The target is a DUF2927 domain-containing protein from Neptunomonas.

Target sequence: MRYTTVFLLCLVWQIAIAEEHWQKPEYIVQSFLEVALGSEFGGAKEIVHKWVKPVRILVTHQVGDEALHETLLDAHIAHLILITGHDIKRVQRAEQANVRLFFTRESLLIPLIKQHSGEASAAHERGAICLAGFRTNVADEIASASIYIPVDRARQKAKLLACIVEELTQVMGLPRDSDRVYPSVFNDKTPDDLLTGLDDILLRVLYDPRMRAGLNRKQVLNVTPDIVKDLDRQGLIKNAAFRVRKQGALYRYYQ

Starting nanobody, numbered sequentially along the chain: EVQLVESGGGLVKPGGSLRLSCAASGFTFSNYSMAWFRQAPGKEREFVSKINRIGITLFADSVKGRFTISRDNAKNSLYLQMNSLRAEDTAVYYCARPSNRGPDGGDIWGQGTLVTVSS

The predicted pose of the binder on its target:
Amino acid sequence: MRYTTVFLLCLVWQIAIAEEHWQKPEYIVQSFLEVALGSEFGGAKEIVHKWVKPVRILVTHQVGDEALHETLLDAHIAHLILITGHDIKRVQRAEQANVRLFFTRESLLIPLIKQHSGEASAAHERGAICLAGFRTNVADEIASASIYIPVDRARQKAKLLACIVEELTQVMGLPRDSDRVYPSVFNDKTPDDLLTGLDDILLRVLYDPRMRAGLNRKQVLNVTPDIVKDLDRQGLIKNAAFRVRKQGALYRYYQ
Amino acid sequence: EVQLVESGGGLVKPGGSLRLSCAASGFTFSNYSMAWFRQAPGKEREFVSKINRIGITLFADSVKGRFTISRDNAKNSLYLQMNSLRAEDTAVYYCARPSNRGPDGGDIWGQGTLVTVSS
């Protein structure tokens, strides 16, 4: 009985996957500074703010399509939980909530901001499609937030998903936009509507235990490189773009 | 100077097809989301379709399944393939580069191309 052994020469082609520019540790560190603290030359307070207590969101519907809007919001909440490990839930009663989220109309927007965020916040409305803001306690921890989504304006601009994603993500403690952060939901010039791999990594940096509320720019620079190095060792940076597309249920609403 | 120039509009019978093109210049096309909007006489401009930097697409419900959006980054071009056209698709179609700078500005628009669907 003769056995014919066919040697398959498996040429293992090591396909060098080109590292995207944003995956470089130095770029991630600078991107975090930009979206968490703002530009070094911007004159703003440069303090890390993040939630320490559980996030409890009351949703107020002033428009139809309530079930759809809740489904979209819940998808993004679930994604943020996966990324950050932070406790985020919707609640039914105002006294249980530390975040107020409004699915509203453009015509109601200014009065609503005045009512829930104050006259000064309403005066700073600058034609943004949607808005959010947060308040901090004396320890620089985020204590409350408000999110305003004028659904009619957002739909007219094809930005309903972008509003949900960007505003809820910003109130987690990444409040700044920067045209130097790419690809990202925080880039106003080349905006992404859905979380990118870079955004996933920035959220993981923010919610690492070493990134405490109240850190200034120097202290952030002292801890961020080690956090990024650990994320890289875990393979989280390399696979981030693929991971957000798989874990982000909102990607299924884009066809 | 940033420019978007549409072409391919015209008169077509119901059930017919048209392909719109948008030639982009003055910016790094591959870095931007691109979109089509349309405006019928007496109506507000409405969203038709959007394609992001990595090719993920979004459609208005009224055109989903009939229209296809694509981009060719090597040619700095955006396309809208319109099939099974209906009278209600009659509008001026605009190529756009959307931005997050709000309804007052930041979006870049082409001049528009007229599509008329009539028997």

Every structure and binding outcome described here is a computational prediction, not a measurement.

What does R53N do in the binder's CDR2?

Prediction: The edit is expected to hurt. Arg53 lies against the target's Tyr182 and Pro183 and forms a salt bridge with its Asp192. The short, neutral asparagine cannot be placed reliably, so loss of these contacts is only a likely explanation. The start remains the working design.

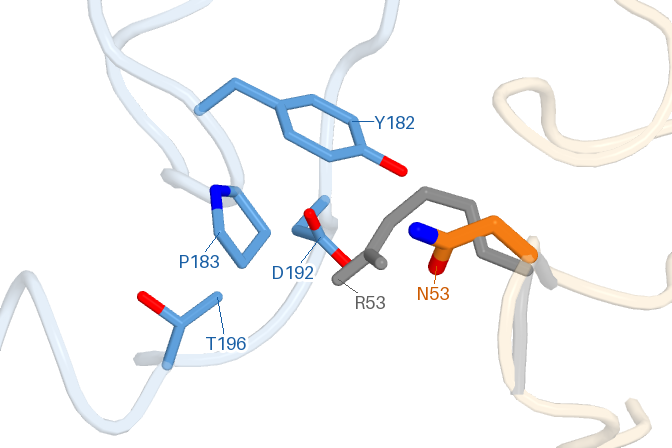
R53N is overlaid on the earlier pose near target Tyr182, Pro183 and Asp192, with the old side chain gray, the new one orange and target residues blue. Here and below, any dashes link polar atoms that lie close in one sampled model; the discussion ignores those that don't recur across predictions.

How does P98L fare in CDR3?

Prediction: Predicted affinity increases, and P98L enters the working design. Proline only grazes target Pro191, and leucine only grazes Pro191 and Lys189. The benefit may be indirect, since the binder's Ser99 gains a hydrogen bond to the backbone of target Lys189.

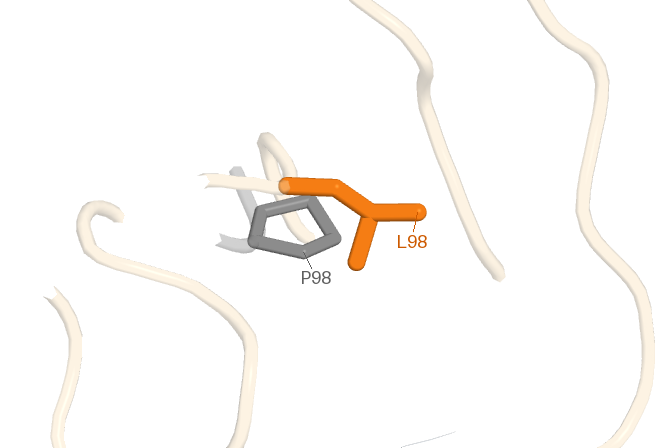
P98L is shown with no target residue close enough to be drawn.

What follows from I56L in CDR2?

Prediction: The nanobody is predicted to bind much more tightly, and the edit is kept. Both side chains rest against target Tyr251 and Tyr254, so the contacts do not explain the gain. Leucine branches farther from the backbone and may fit these rings better.

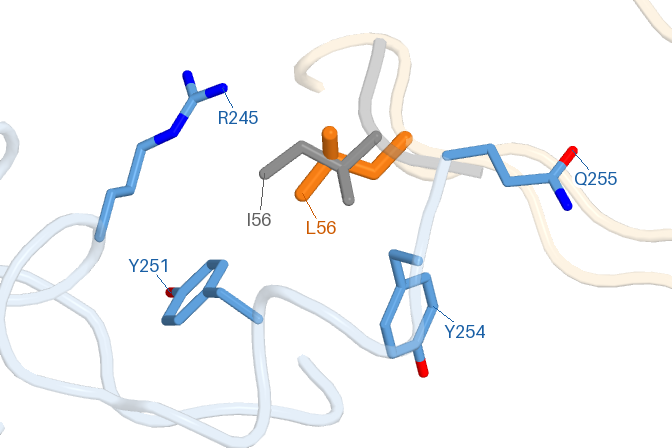
I56L appears beside target Tyr251 and Tyr254.

What happens with I54F+N100K, which spans CDR2 and CDR3?

Prediction: The predicted effect is strongly negative, and neither edit is kept. Ile54 leans on target Arg245, whereas Phe54 finds no stable partner. Lys100 gives up asparagine's side-chain hydrogen bonds to target Lys159 and Asp188 but forms salt bridges with Glu166, Asp177 and Asp188. New charge pairs thus guarantee nothing, although this step cannot show which edit is responsible.

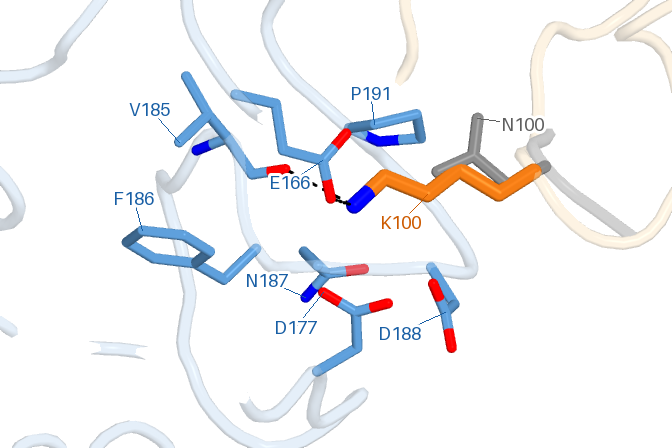
N100K is drawn among target residues including Glu166, Asp177 and Asp188.

What about S33T+T57K, in CDR1 and CDR2?

Prediction: The pair is expected to help, and both edits are carried forward. Binder position 33 still just brushes target Pro191, and position 57 keeps its backbone hydrogen bond with target Gln255. Elsewhere, the binder's Lys50 stops packing against target Ala158, and its Ser99 loses a hydrogen bond to the backbone of target Asp188. These changes do not explain the gain, and neither edit can be credited alone.

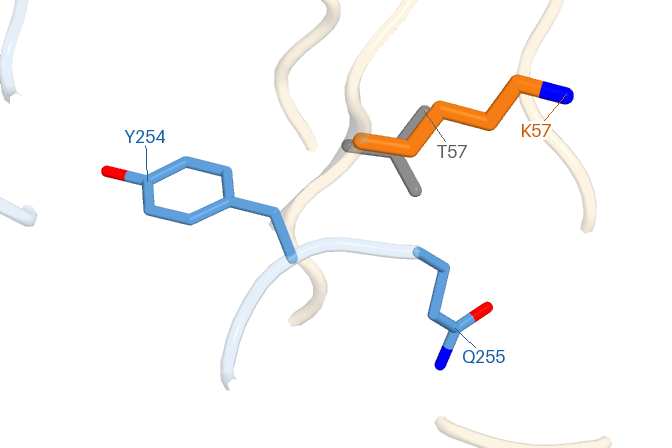
T57K is shown with target Tyr254 and Gln255.

How does the design respond to L58E in CDR2?

Prediction: Predicted affinity decreases, so Leu58 stays. Leucine sits against target Tyr254. Glutamate loses that contact and brings a negative charge near target Asp193, which probably repels it.

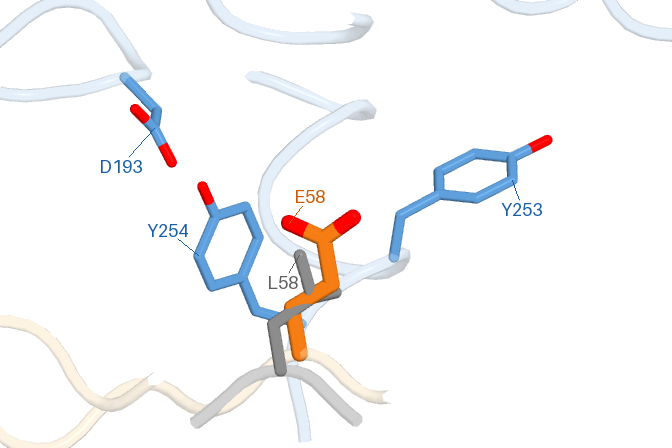
L58E appears with target Asp193, Tyr253 and Tyr254.

What does I54Y do?

Prediction: The variant is predicted to bind more weakly and is set aside. Tyrosine trades isoleucine's packing against target Arg245 for glancing contact with Pro183 and Asp192. Although the binder's Arg53 and Ser99 gain hydrogen bonds, a large ring seems a poor fit here.

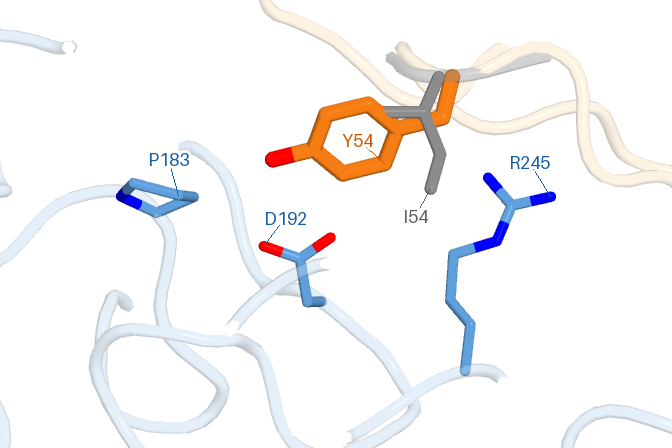
I54Y is drawn near target Pro183, Asp192 and Arg245.

How does R53Y compare with the working design?

Prediction: The predicted effect is negative, and Arg53 stays. Tyrosine still meets target Pro183 but loses the packing against Tyr182 and the salt bridge with Asp192. A neutral ring apparently replaces only part of what arginine offers.

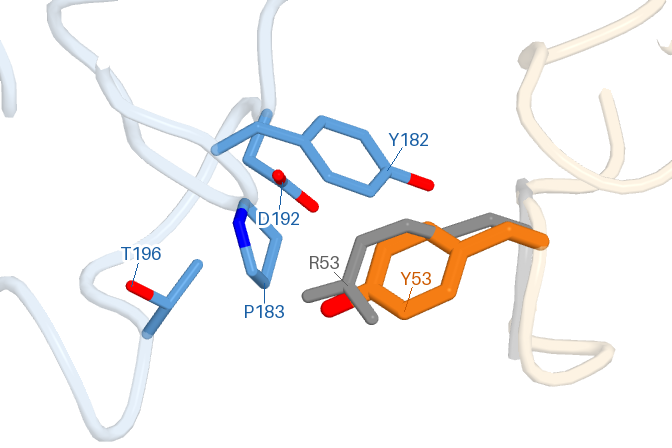
R53Y is shown beside target Tyr182, Pro183 and Asp192.

What comes of I54F+S99G?

Prediction: Predicted affinity decreases sharply, and both edits are dropped. Phe54 contacts target Pro183 instead of Arg245, and Gly99 loses serine's packing against target Lys189. Further along CDR3, Asn100 loses its hydrogen bonds to target Asp188, and Arg101 its salt bridge with target Asp179. Glycine may loosen the loop, but I54F also belonged to the earlier unfavorable pair, so either edit could contribute.

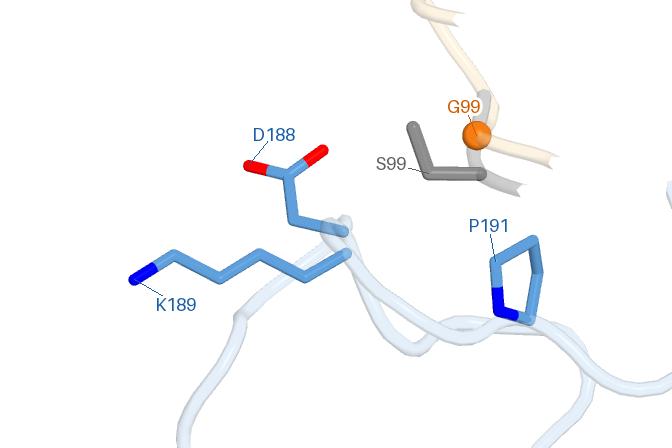
S99G appears with target Asp188, Lys189 and Pro191.

What is the effect of R53M?

Prediction: It is expected to hurt greatly and is not kept. Methionine is long but uncharged, and it only skims target Tyr182, Thr190 and Asp192. Losing both the salt bridge and the close packing probably accounts for the drop. The binder's Asn31 also loses its hydrogen bond to target Tyr182.

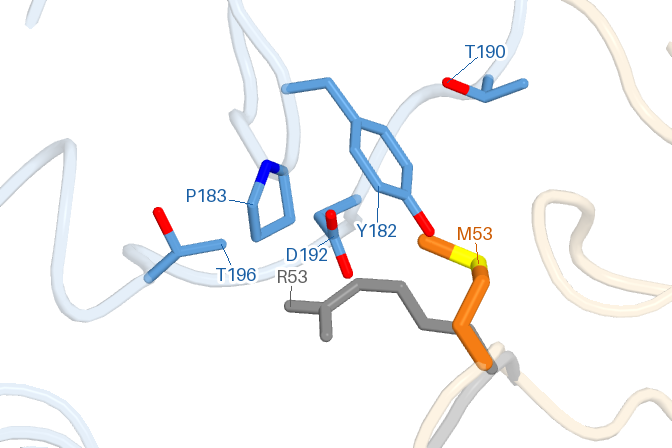
R53M is drawn with target Tyr182, Pro183, Thr190 and Asp192.

Where does K57T+P103W lead?

Prediction: This variant is predicted to bind more weakly, leaving the working design unchanged. Position 57 returns to threonine and keeps its backbone bond with target Gln255. In CDR3, Trp103 retains the backbone hydrogen bond to target Lys157 and adds contact with Gly127. The contacts offer no clear cause, and this step does not separate the edits.

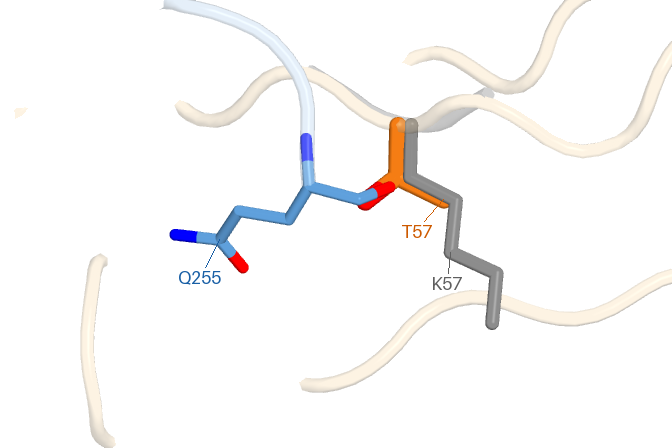
K57T is shown next to target Gln255.

How does R53K fare?

Prediction: Predicted affinity decreases, so arginine is retained. Lysine preserves the salt bridge with target Asp192 and the contact with Tyr182, and it adds packing and a hydrogen bond at Thr190, but it leaves Pro183. Charge alone appears insufficient, and arginine's broad, flat tip may suit this surface better.

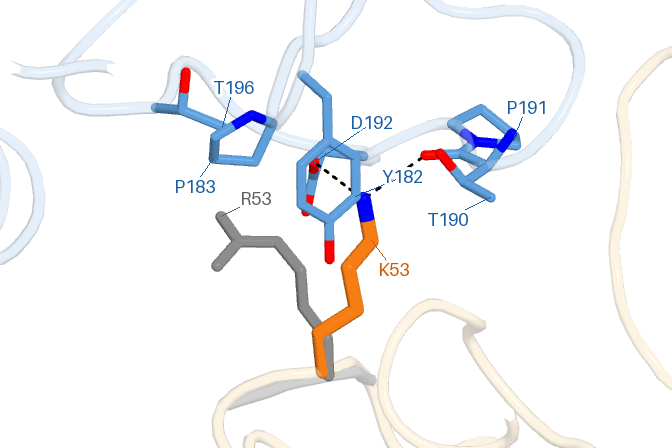
R53K appears among target Tyr182, Pro183, Thr190 and Asp192.

What does L56G do?

Prediction: The edit is expected to hurt, and Leu56 remains. Without a side chain, glycine loses the packing against target Tyr251 and Tyr254 and makes only faint contact with Tyr254 and Gln255. The aromatic patch seems to need a hydrophobic partner.

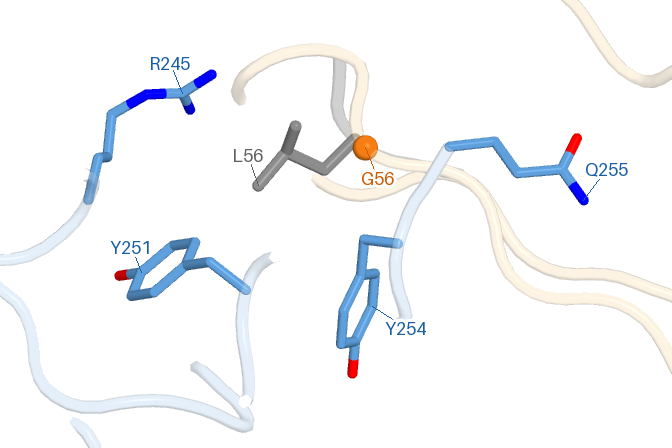
L56G is drawn near target Tyr251, Tyr254 and Gln255.

What happens with S99H in CDR3?

Prediction: The predicted effect is negative, so Ser99 stays. Histidine keeps the contact with target Lys189, presses against Asp188 and hydrogen-bonds to its backbone. The binder's Thr33 and Arg101 gain polar contacts too. These additions do not explain the result, though the larger side chain might strain the loop.

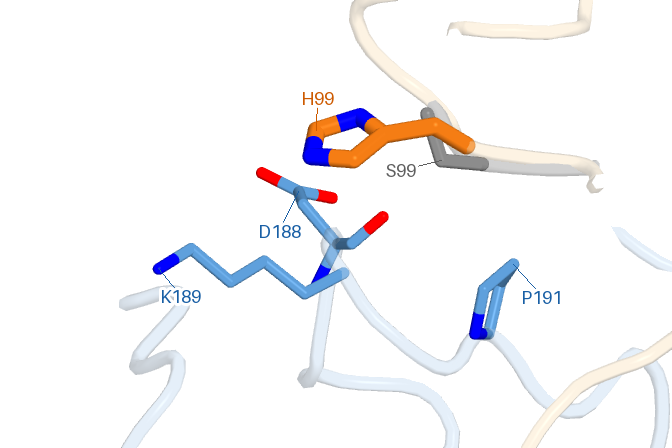
S99H is shown with target Asp188, Lys189 and Pro191.

How does K57R compare?

Prediction: Predicted affinity is essentially unchanged, and the working design keeps Lys57. Both residues bond to target Gln255 backbone to backbone, which may be why exchanging one positive side chain for another matters little.

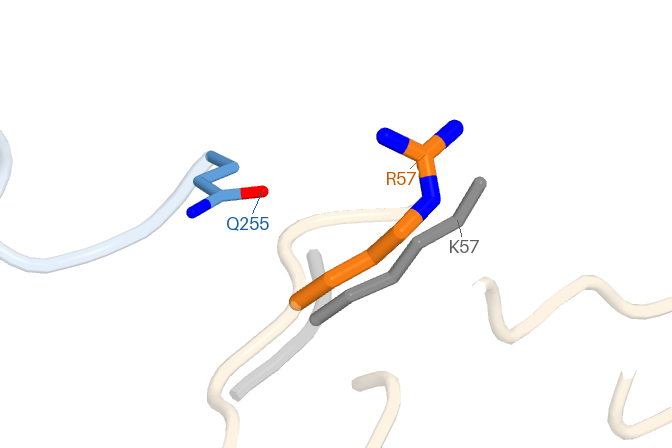
K57R appears beside target Gln255.

The best design of the series carries S33T+I56L+T57K+P98L and is predicted to bind much more tightly than the start, with a confidently modelled interface.

Final sequence: EVQLVESGGGLVKPGGSLRLSCAASGFTFSNYTMAWFRQAPGKEREFVSKINRIGLKLFADSVKGRFTISRDNAKNSLYLQMNSLRAEDTAVYYCARLSNRGPDGGDIWGQGTLVTVSS

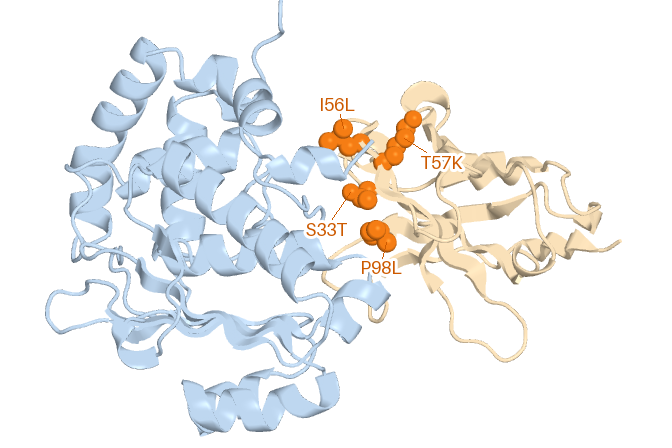
The whole final complex shows the target in pale blue, the binder in pale orange and side chains that differ from the start as orange spheres.

Against this target, the predictions favor a binder whose CDR2 combines a well-placed positive charge with aliphatic packing. Arg53 pairs with target Asp192 while covering Tyr182 and Pro183, and it outperforms asparagine, tyrosine, methionine and lysine. Ile54 suits target Arg245, Leu58 suits target Tyr254, and position 56 strongly prefers leucine to isoleucine against target Tyr251 and Tyr254.

In CDR3, they favor Leu98 and Ser99, in a loop where Asn100 hydrogen-bonds to target Asp188 and Arg101 pairs with target Asp179. The binder's Thr33 and Lys57 are supported as a pair, with arginine doing about as well at 57. The predictions argue against an aromatic ring at 54, glycine at 56, glutamate at 58 and histidine at 99, and against judging an edit only by the contacts it adds.